# Editing a minibinder against ACP phosphodiesterase

The target is ACP phosphodiesterase from a Gammaproteobacteria bacterium, possibly just one domain of the protein. Its binding site is mostly helical, with a hydrophobic patch bordered by glutamates.

Target sequence: MNHLAHFFLAEENGELLVGSFLGDFIKGRLKGERSTAIENGIRLHRAIDAYTDRHTITRTSQQRYEDRFRRFSGIMTDVIFDHFLAIHWREYHCEELQTFSNTTFSTLSQNREQLPPFAIKAYEGMQCSNALLNYRDPESIERSFRYLSGRLRRDNPLAEAYGQFLANRDELESDFIEFFPELAQFTLNWIADSDRRSAINKECK

Starting minibinder, 82 residues: SSKRQKKYIKLAKEILEITGVPTRFFRVFLRYMERLVEKLEENEDDPEAQEKIEAKFERMLKLFFETLRIELAARRARRRRR

In silico complex, binder last:
Amino acid sequence: MNHLAHFFLAEENGELLVGSFLGDFIKGRLKGERSTAIENGIRLHRAIDAYTDRHTITRTSQQRYEDRFRRFSGIMTDVIFDHFLAIHWREYHCEELQTFSNTTFSTLSQNREQLPPFAIKAYEGMQCSNALLNYRDPESIERSFRYLSGRLRRDNPLAEAYGQFLANRDELESDFIEFFPELAQFTLNWIADSDRRSAINKECK
Amino acid sequence: SSKRQKKYIKLAKEILEITGVPTRFFRVFLRYMERLVEKLEENEDDPEAQEKIEAKFERMLKLFFETLRIELAARRARRRRR
């Protein structure tokens, strides 16, 4: 999943949201360098991505593109699914997307000390450009693909991928709408299990 | 028709109001179930499509209540620790 989906799924707890954002930037084993709640957010981000990558519906979505995009089908689907989350936002959340975006970046700003410099640069760039709101515009998908294409060291087809969204829009939207409830259940169950595990560990000590 | 499915959605919404659980995850289930009702109405003259859509609705309704059970159990556990 991409930024908007991860923020939506981690919204209930500010430290969980901060940790989920860090999941794009912190690699490898977690060593207790941050609070337990922030490290749990990193684990949640990784669990969401692992669940998403293995899910039958998202695999079907990834197979809708031409073969030359196959190695990029995961990131293409993640970008496209954030677009569908943004345009269906009022069906999923009682607050306007702009208000949610403002609260999200305020939470990140309040925890700035926990963020490495490139994570700070990333969220400030997203905040300044109003990136989460722009996901409602389908042309944001094209801009995201061109940006990601330019960041890869090797020649790649990503700058040409917008046509794959246009050709498969209705099917990909149907896939997202069917998938997202299952991801929401997975996430809620993961958070509940994490809370229960923490309570048991305290009692054993 | 889709009267039975609409009745289940209405019941699910009432249960959310009574229990007071956080609603954002549950709105995701409700949105999909409402879309399935729309598809049932668009395909009233296709019994094979009706059967497939009804099966998806039943699966999603089960998922809704499983998720609710998990949340209610978690809330009860948090109250005991306070």

Every structure and binding outcome here is a computer prediction, not a measurement.

The binder meets the target with helices 2 and 3. Each design is made from the best so far, called the reference, and compared with it.

## 1. Tyr32 to Arg, Met60 to Phe, Glu66 to Met

Is this design predicted to bind more tightly or more loosely than the starting binder?

Result: Far more loosely.

In the reference, binder Tyr32 lies against target Ile177, Glu178 and Pro181. Binder Met60 also meets that proline, while Glu66 grazes target Gln185. The design cannot be placed reliably, so its contacts are unknown.

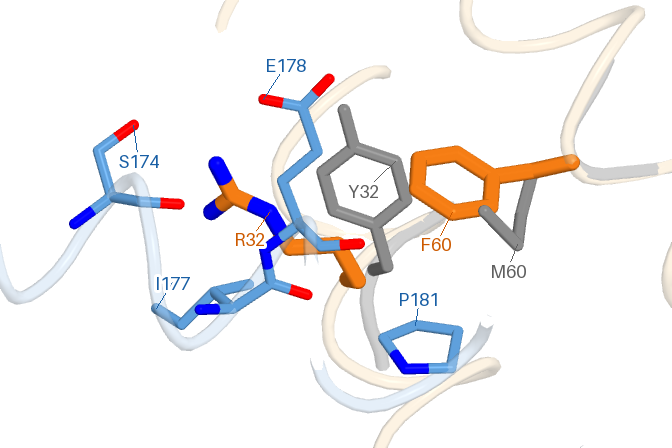
Tyr32 to Arg and Met60 to Phe, overlaid on the earlier pose near target Ile177, Glu178 and Pro181, with old side chains gray, new ones orange and target residues blue. In every panel, a dashed line is a polar contact in that particular model; the discussion ignores those that don't recur across predictions.

## 2. Arg24 to Phe, Phe25 to Tyr, Arg27 to Lys

Weaker or stronger with these helix 2 edits?

Result: Much weaker, by prediction.

Binder Phe24 touches target Phe8 and His93, without arginine's salt bridges to Glu11 and Glu12. Binder Lys27 lacks its predecessor's hydrogen bonds to the target backbone. Tyr25 hydrogen-bonds to the backbone of target Leu9 but leaves Ala184 and Thr187, so its hydroxyl may suit this hydrophobic patch poorly.

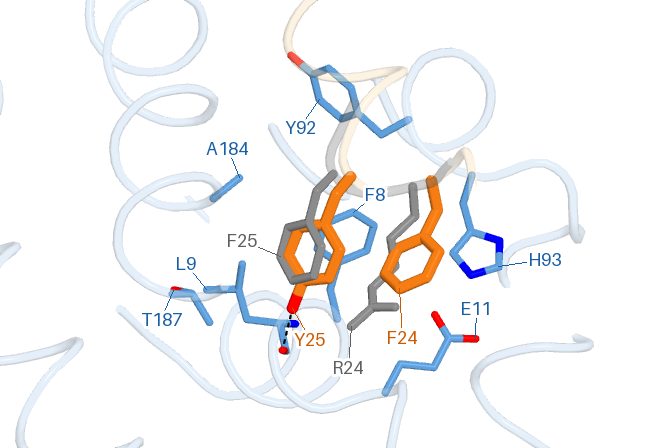
Arg24 to Phe and Phe25 to Tyr, near target Phe8, Leu9 and His93.

## 3. Phe25 to Tyr, Arg59 to Lys, Thr67 to Ile

What verdict do these edits earn?

Result: Unfavourable; predicted binding falls steeply.

Binder Lys59 keeps the salt bridge to target Glu182, and Ile67 keeps threonine's partners. Tyr25 again trades target Ala184 and Thr187 for a hydrogen bond. That makes tyrosine the leading suspect, though it is not tested alone.

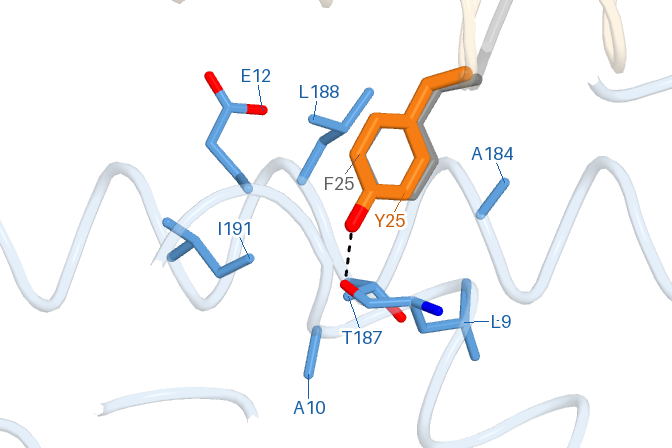
Phe25 to Tyr, near target Leu9, Ala184, Thr187 and Leu188.

## 4. Phe29 to Met, Arg59 to Leu, Met60 to Leu

Do these edits strengthen or weaken the complex?

Result: They greatly weaken the modelled complex.

Binder Met29 retains target Gln185 but loses Pro181, which binder Leu60 only brushes. Leu59 cannot form the salt bridge to target Glu182. Poorer coverage of the proline is one plausible cause.

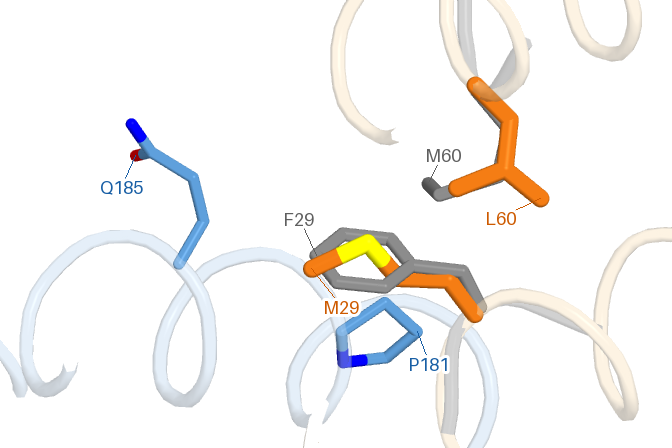
Phe29 to Met and Met60 to Leu, beside target Pro181 and Gln185.

## 5. Arg24 to His, Leu63 to Ile, Ile70 to Val

How does this combination look for binding?

Result: Promising; predicted binding improves, and this becomes the reference.

Binder His24 gives up arginine's salt bridges but keeps a hydrogen bond to the backbone of target Phe8 and meets His93. Ile63 and Val70 lose touch with target Glu182 and Leu188, respectively. Elsewhere, binder Phe29 reaches target Ala184, and binder Arg35 bonds with target His88 and Glu91. Unlike phenylalanine, histidine offers a ring that can hydrogen-bond, which may help.

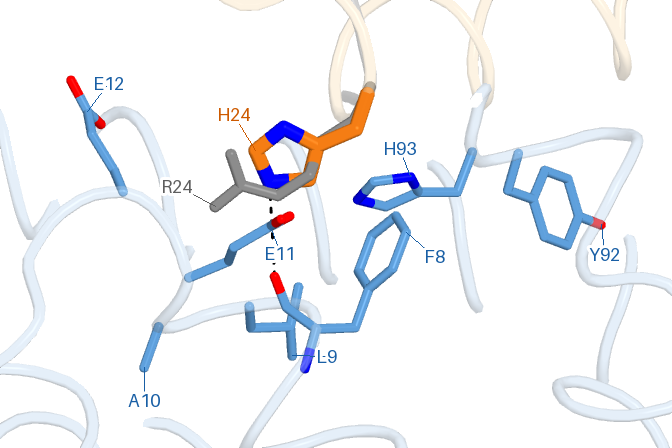
Arg24 to His, near target Phe8, Glu11, Glu12 and His93.

## 6. Lys13 to Arg, Phe25 to Leu, Glu66 to Asp

Is the expected binding tighter or looser?

Result: Tighter, and all three edits carry forward.

Binder Leu25 keeps target Leu9 and Leu188 and exchanges Ala184 and Thr187 for Phe8. Binder Val28 gains target Ala184, and binder Phe29 gains Leu188. Arg13 and Asp66 have no lasting contact with the target, so the smaller leucine may be letting helix 2 settle better.

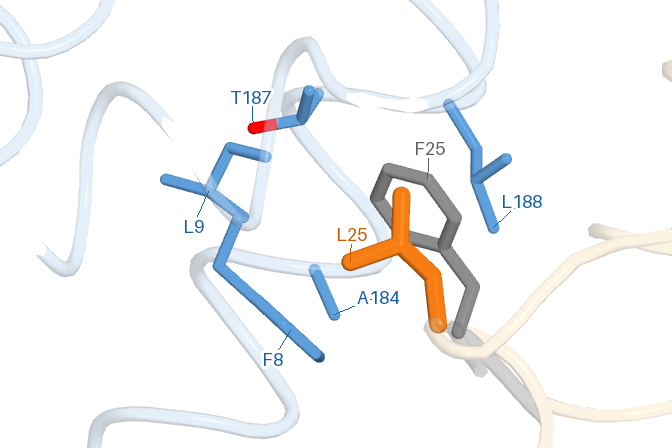
Phe25 to Leu, among target Phe8, Leu9 and Leu188.

## 7. Glu71 to Asn, Arg78 to Lys

Weaker or stronger with these helix 3 edits?

Result: Stronger in the prediction, making this the new reference.

Binder Lys78 keeps the salt bridge to target Asp195 and now rests against it too. Asn71, like the glutamate before it, only skims the surface. Farther away, binder Thr23 and His24 gain hydrogen bonds to target Glu11, and His24 also bonds to target His93. Removing a negative charge near an acidic target may contribute.

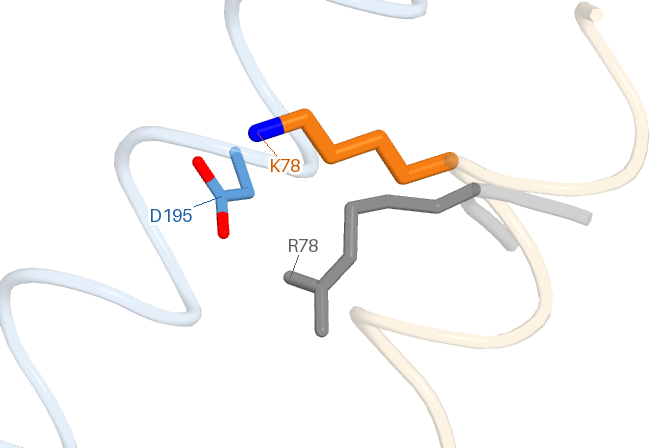
Arg78 to Lys, beside target Asp195.

## 8. Val21 to Ile, Ala49 to Lys, Glu54 to Asp

What is the verdict here?

Result: Neutral; predicted binding is about level, and the reference stays.

None of these binder positions, one in a loop and two in helix 3, holds a contact with the target before or after, which fits the outcome.

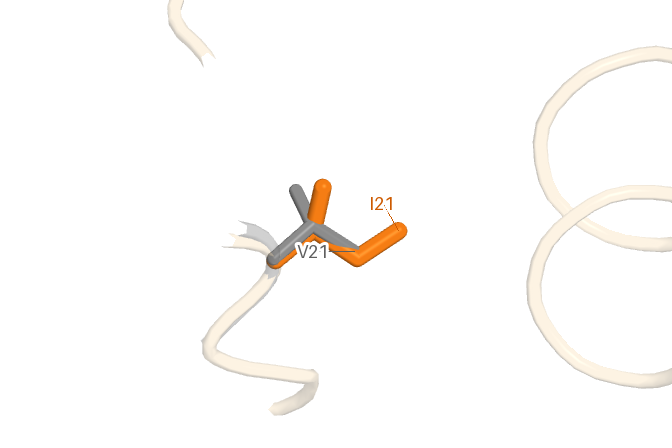
Val21 to Ile, with no target residue close enough to draw.

## 9. Phe29 to Asn, Lys78 to Met, Arg81 to Gln

Does this set strengthen or weaken the complex?

Result: It weakens the predicted complex.

Binder Asn29 hydrogen-bonds to target Gln185 but loses the ring's contacts with Ala184 and Leu188. Met78 forfeits the salt bridge to target Asp195, while Gln81 bonds to the backbone of target Ala199. The new polar contacts apparently fail to repay the losses.

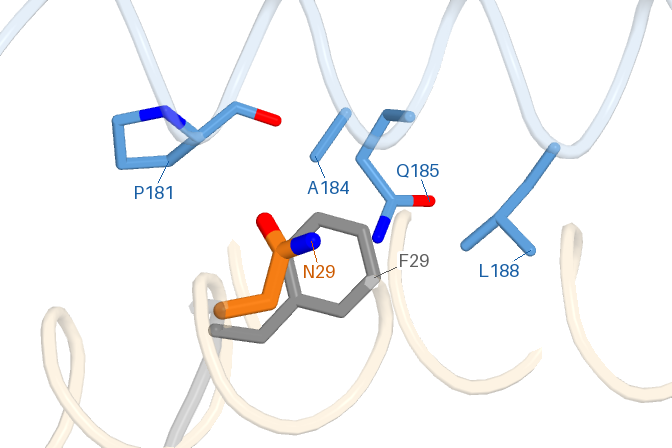
Phe29 to Asn, near target Pro181, Ala184, Gln185 and Leu188.

## 10. Leu25 to His, Phe26 to Leu, Val28 to Asn

How do these edits look for binding?

Result: Poor; computed binding deteriorates sharply.

In the reference, binder Val28 nestles among target Phe8, Tyr92, Phe180, Pro181 and Ala184, while binder Leu25 and Phe26 share target Leu188. No trustworthy arrangement emerges for the design. Burying polar groups in this patch is probably costly, since they must shed water.

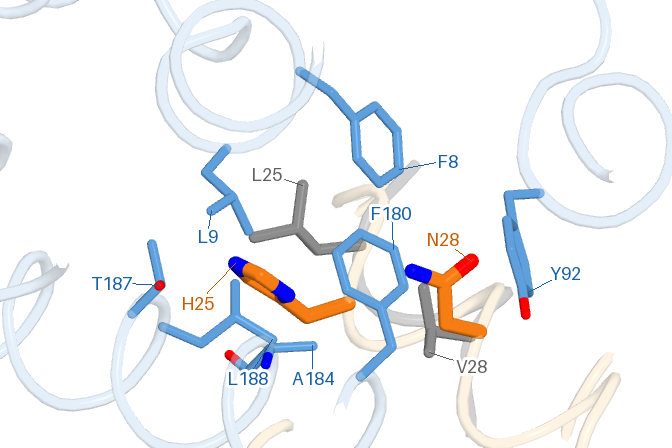
Val28 to Asn and Leu25 to His, overlaid on the earlier pose near target Phe8, Tyr92, Phe180 and Leu188.

## 11. Leu25 to Trp, Tyr32 to Arg

Should we expect tighter or looser binding?

Result: Far looser, as modelled.

The reference fits binder Leu25 against target Phe8, Leu9, Thr187 and Leu188, and its Tyr32 hydrogen-bonds to target Glu178. Tryptophan may be too bulky and arginine a poor stand-in for a ring, but the design's placement is too uncertain to tell.

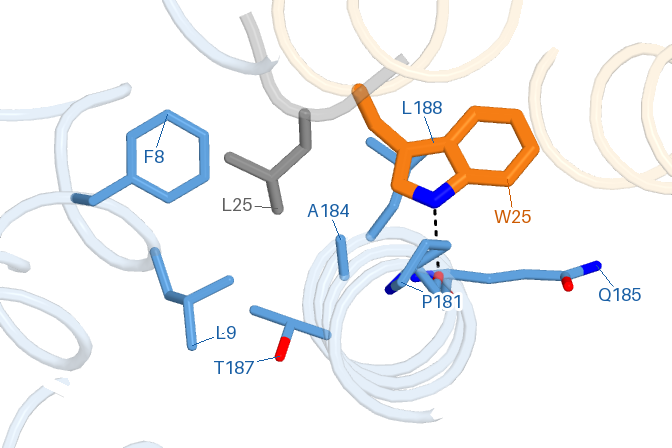
Leu25 to Trp, near target Phe8, Leu9, Thr187 and Leu188.

## 12. Leu11 to Lys, Arg81 to Ala

Weaker or stronger with this pair?

Result: Neither; predicted binding is about the same, so the reference stands.

Binder position 11 stays out of the interface. Ala81 still touches target Ala199 and removes a positive charge near target Lys202, with no evident benefit.

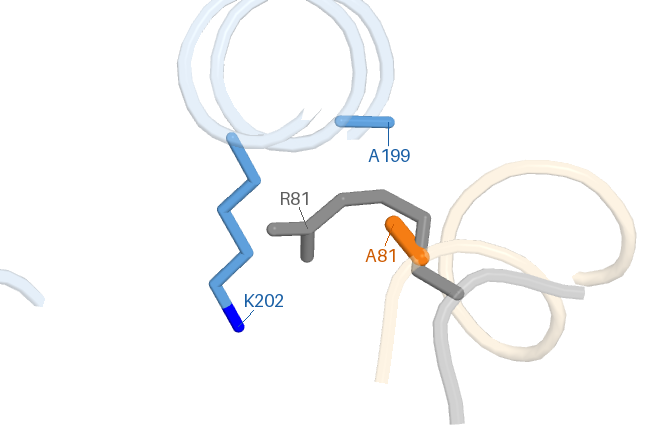
Arg81 to Ala, beside target Ala199 and Lys202.

## 13. Tyr32 to Lys, Arg75 to Phe, Arg81 to Leu

What verdict does this design get?

Result: Unfavourable; expected binding drops a long way.

Binder Lys32 forms a salt bridge with target Glu178 but abandons Pro181. Phe75 loses the salt bridge to target Glu12, and Leu81 stays on target Ala199. Hydrogen bonds to target Glu11 also vanish, so several losses could be responsible.

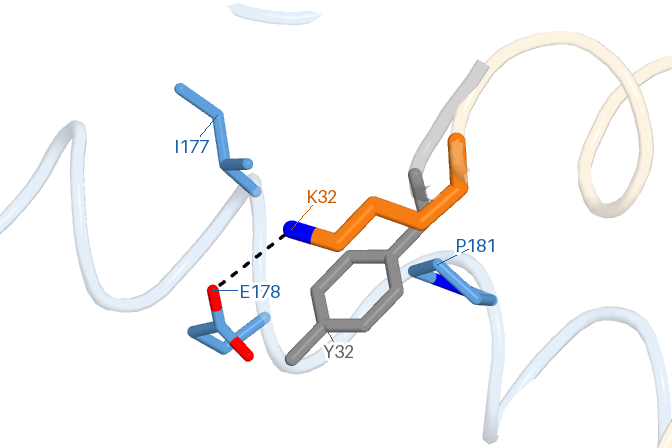
Tyr32 to Lys, near target Ile177, Glu178 and Pro181.

## 14. Tyr32 to Phe, Ile63 to Phe, Val70 to Glu

Is the complex strengthened or weakened?

Result: Greatly weakened, according to the prediction.

Binder Phe32 still covers target Glu178 and Pro181 but has no hydroxyl to hydrogen-bond with. Phe63 keeps target Gln185, and Glu70 sits at the fringe, by target Ala192. Hydrogen bonds from binder Thr23 and His24 are partly lost. The missing hydroxyl and added negative charge may both matter.

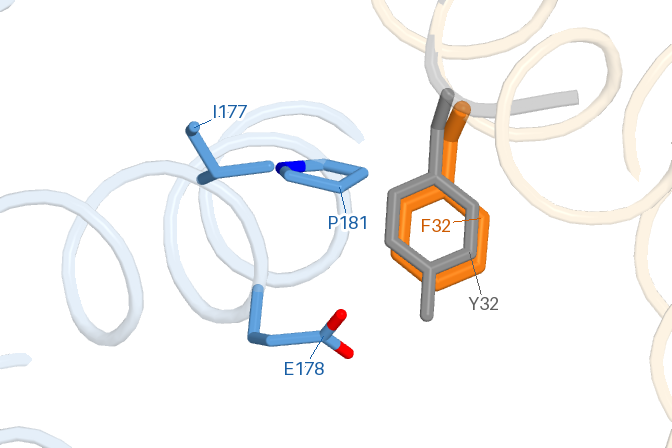
Tyr32 to Phe, near target Ile177, Glu178 and Pro181.

## 15. Tyr32 to Leu, Ile63 to Pro, Arg81 to Gln

How does binding look with these edits?

Result: Poor; predicted binding is far worse.

The edits replace binder side chains that meet target Glu178, Pro181, Gln185 and Ala199, and no dependable structure shows what follows. Leucine cannot make tyrosine's hydrogen bond, and proline may disrupt helix 3.

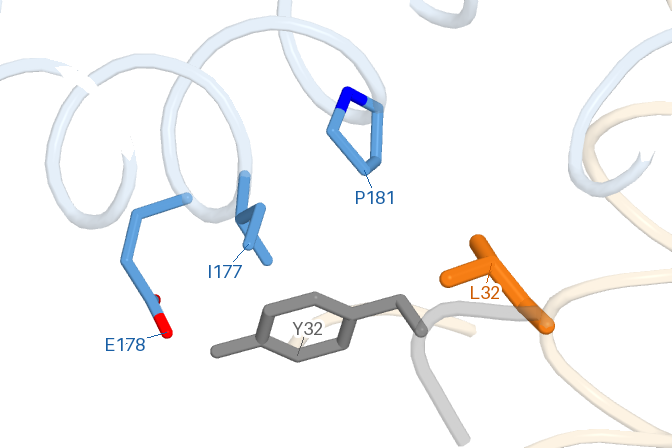
Tyr32 to Leu, near target Ile177, Glu178 and Pro181.

## What this target wants

Design 7 is the best overall, with far better predicted binding than the start. It combines the edits of designs 5, 6 and 7.

Final sequence: SSKRQKKYIKLAREILEITGVPTHLFRVFLRYMERLVEKLEENEDDPEAQEKIEAKFERMLKIFFDTLRVNLAARRAKRRRR

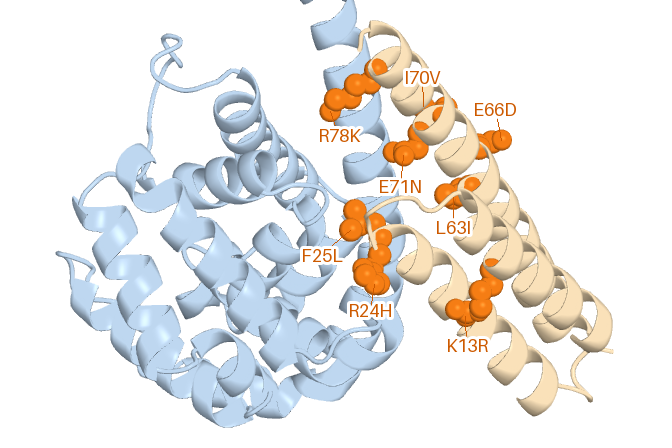
The final complex, with the target pale blue, the binder pale orange and side chains that differ from the start as orange spheres.

The predictions favour a hydrophobic face on binder helix 2: Leu25, Phe26, Val28 and Phe29, covering target Phe8, Leu9, Pro181, Ala184 and Leu188. At its ends they favour rings that can hydrogen-bond, with His24 by target Glu11 and His93, and Tyr32 by target Glu178. Around the rim, binder Arg31 and Arg35 pair with target Glu91, Arg75 with target Glu12, and Lys78 with target Asp195.

Because edits come in groups, preferences at single positions are inferences. Binder positions 11, 21, 49, 54 and 81 appear to tolerate change. The predictions argue against Tyr, His or Trp at 25, polar side chains at 28 or 29, proline within helix 3, and replacing Phe29 or Tyr32.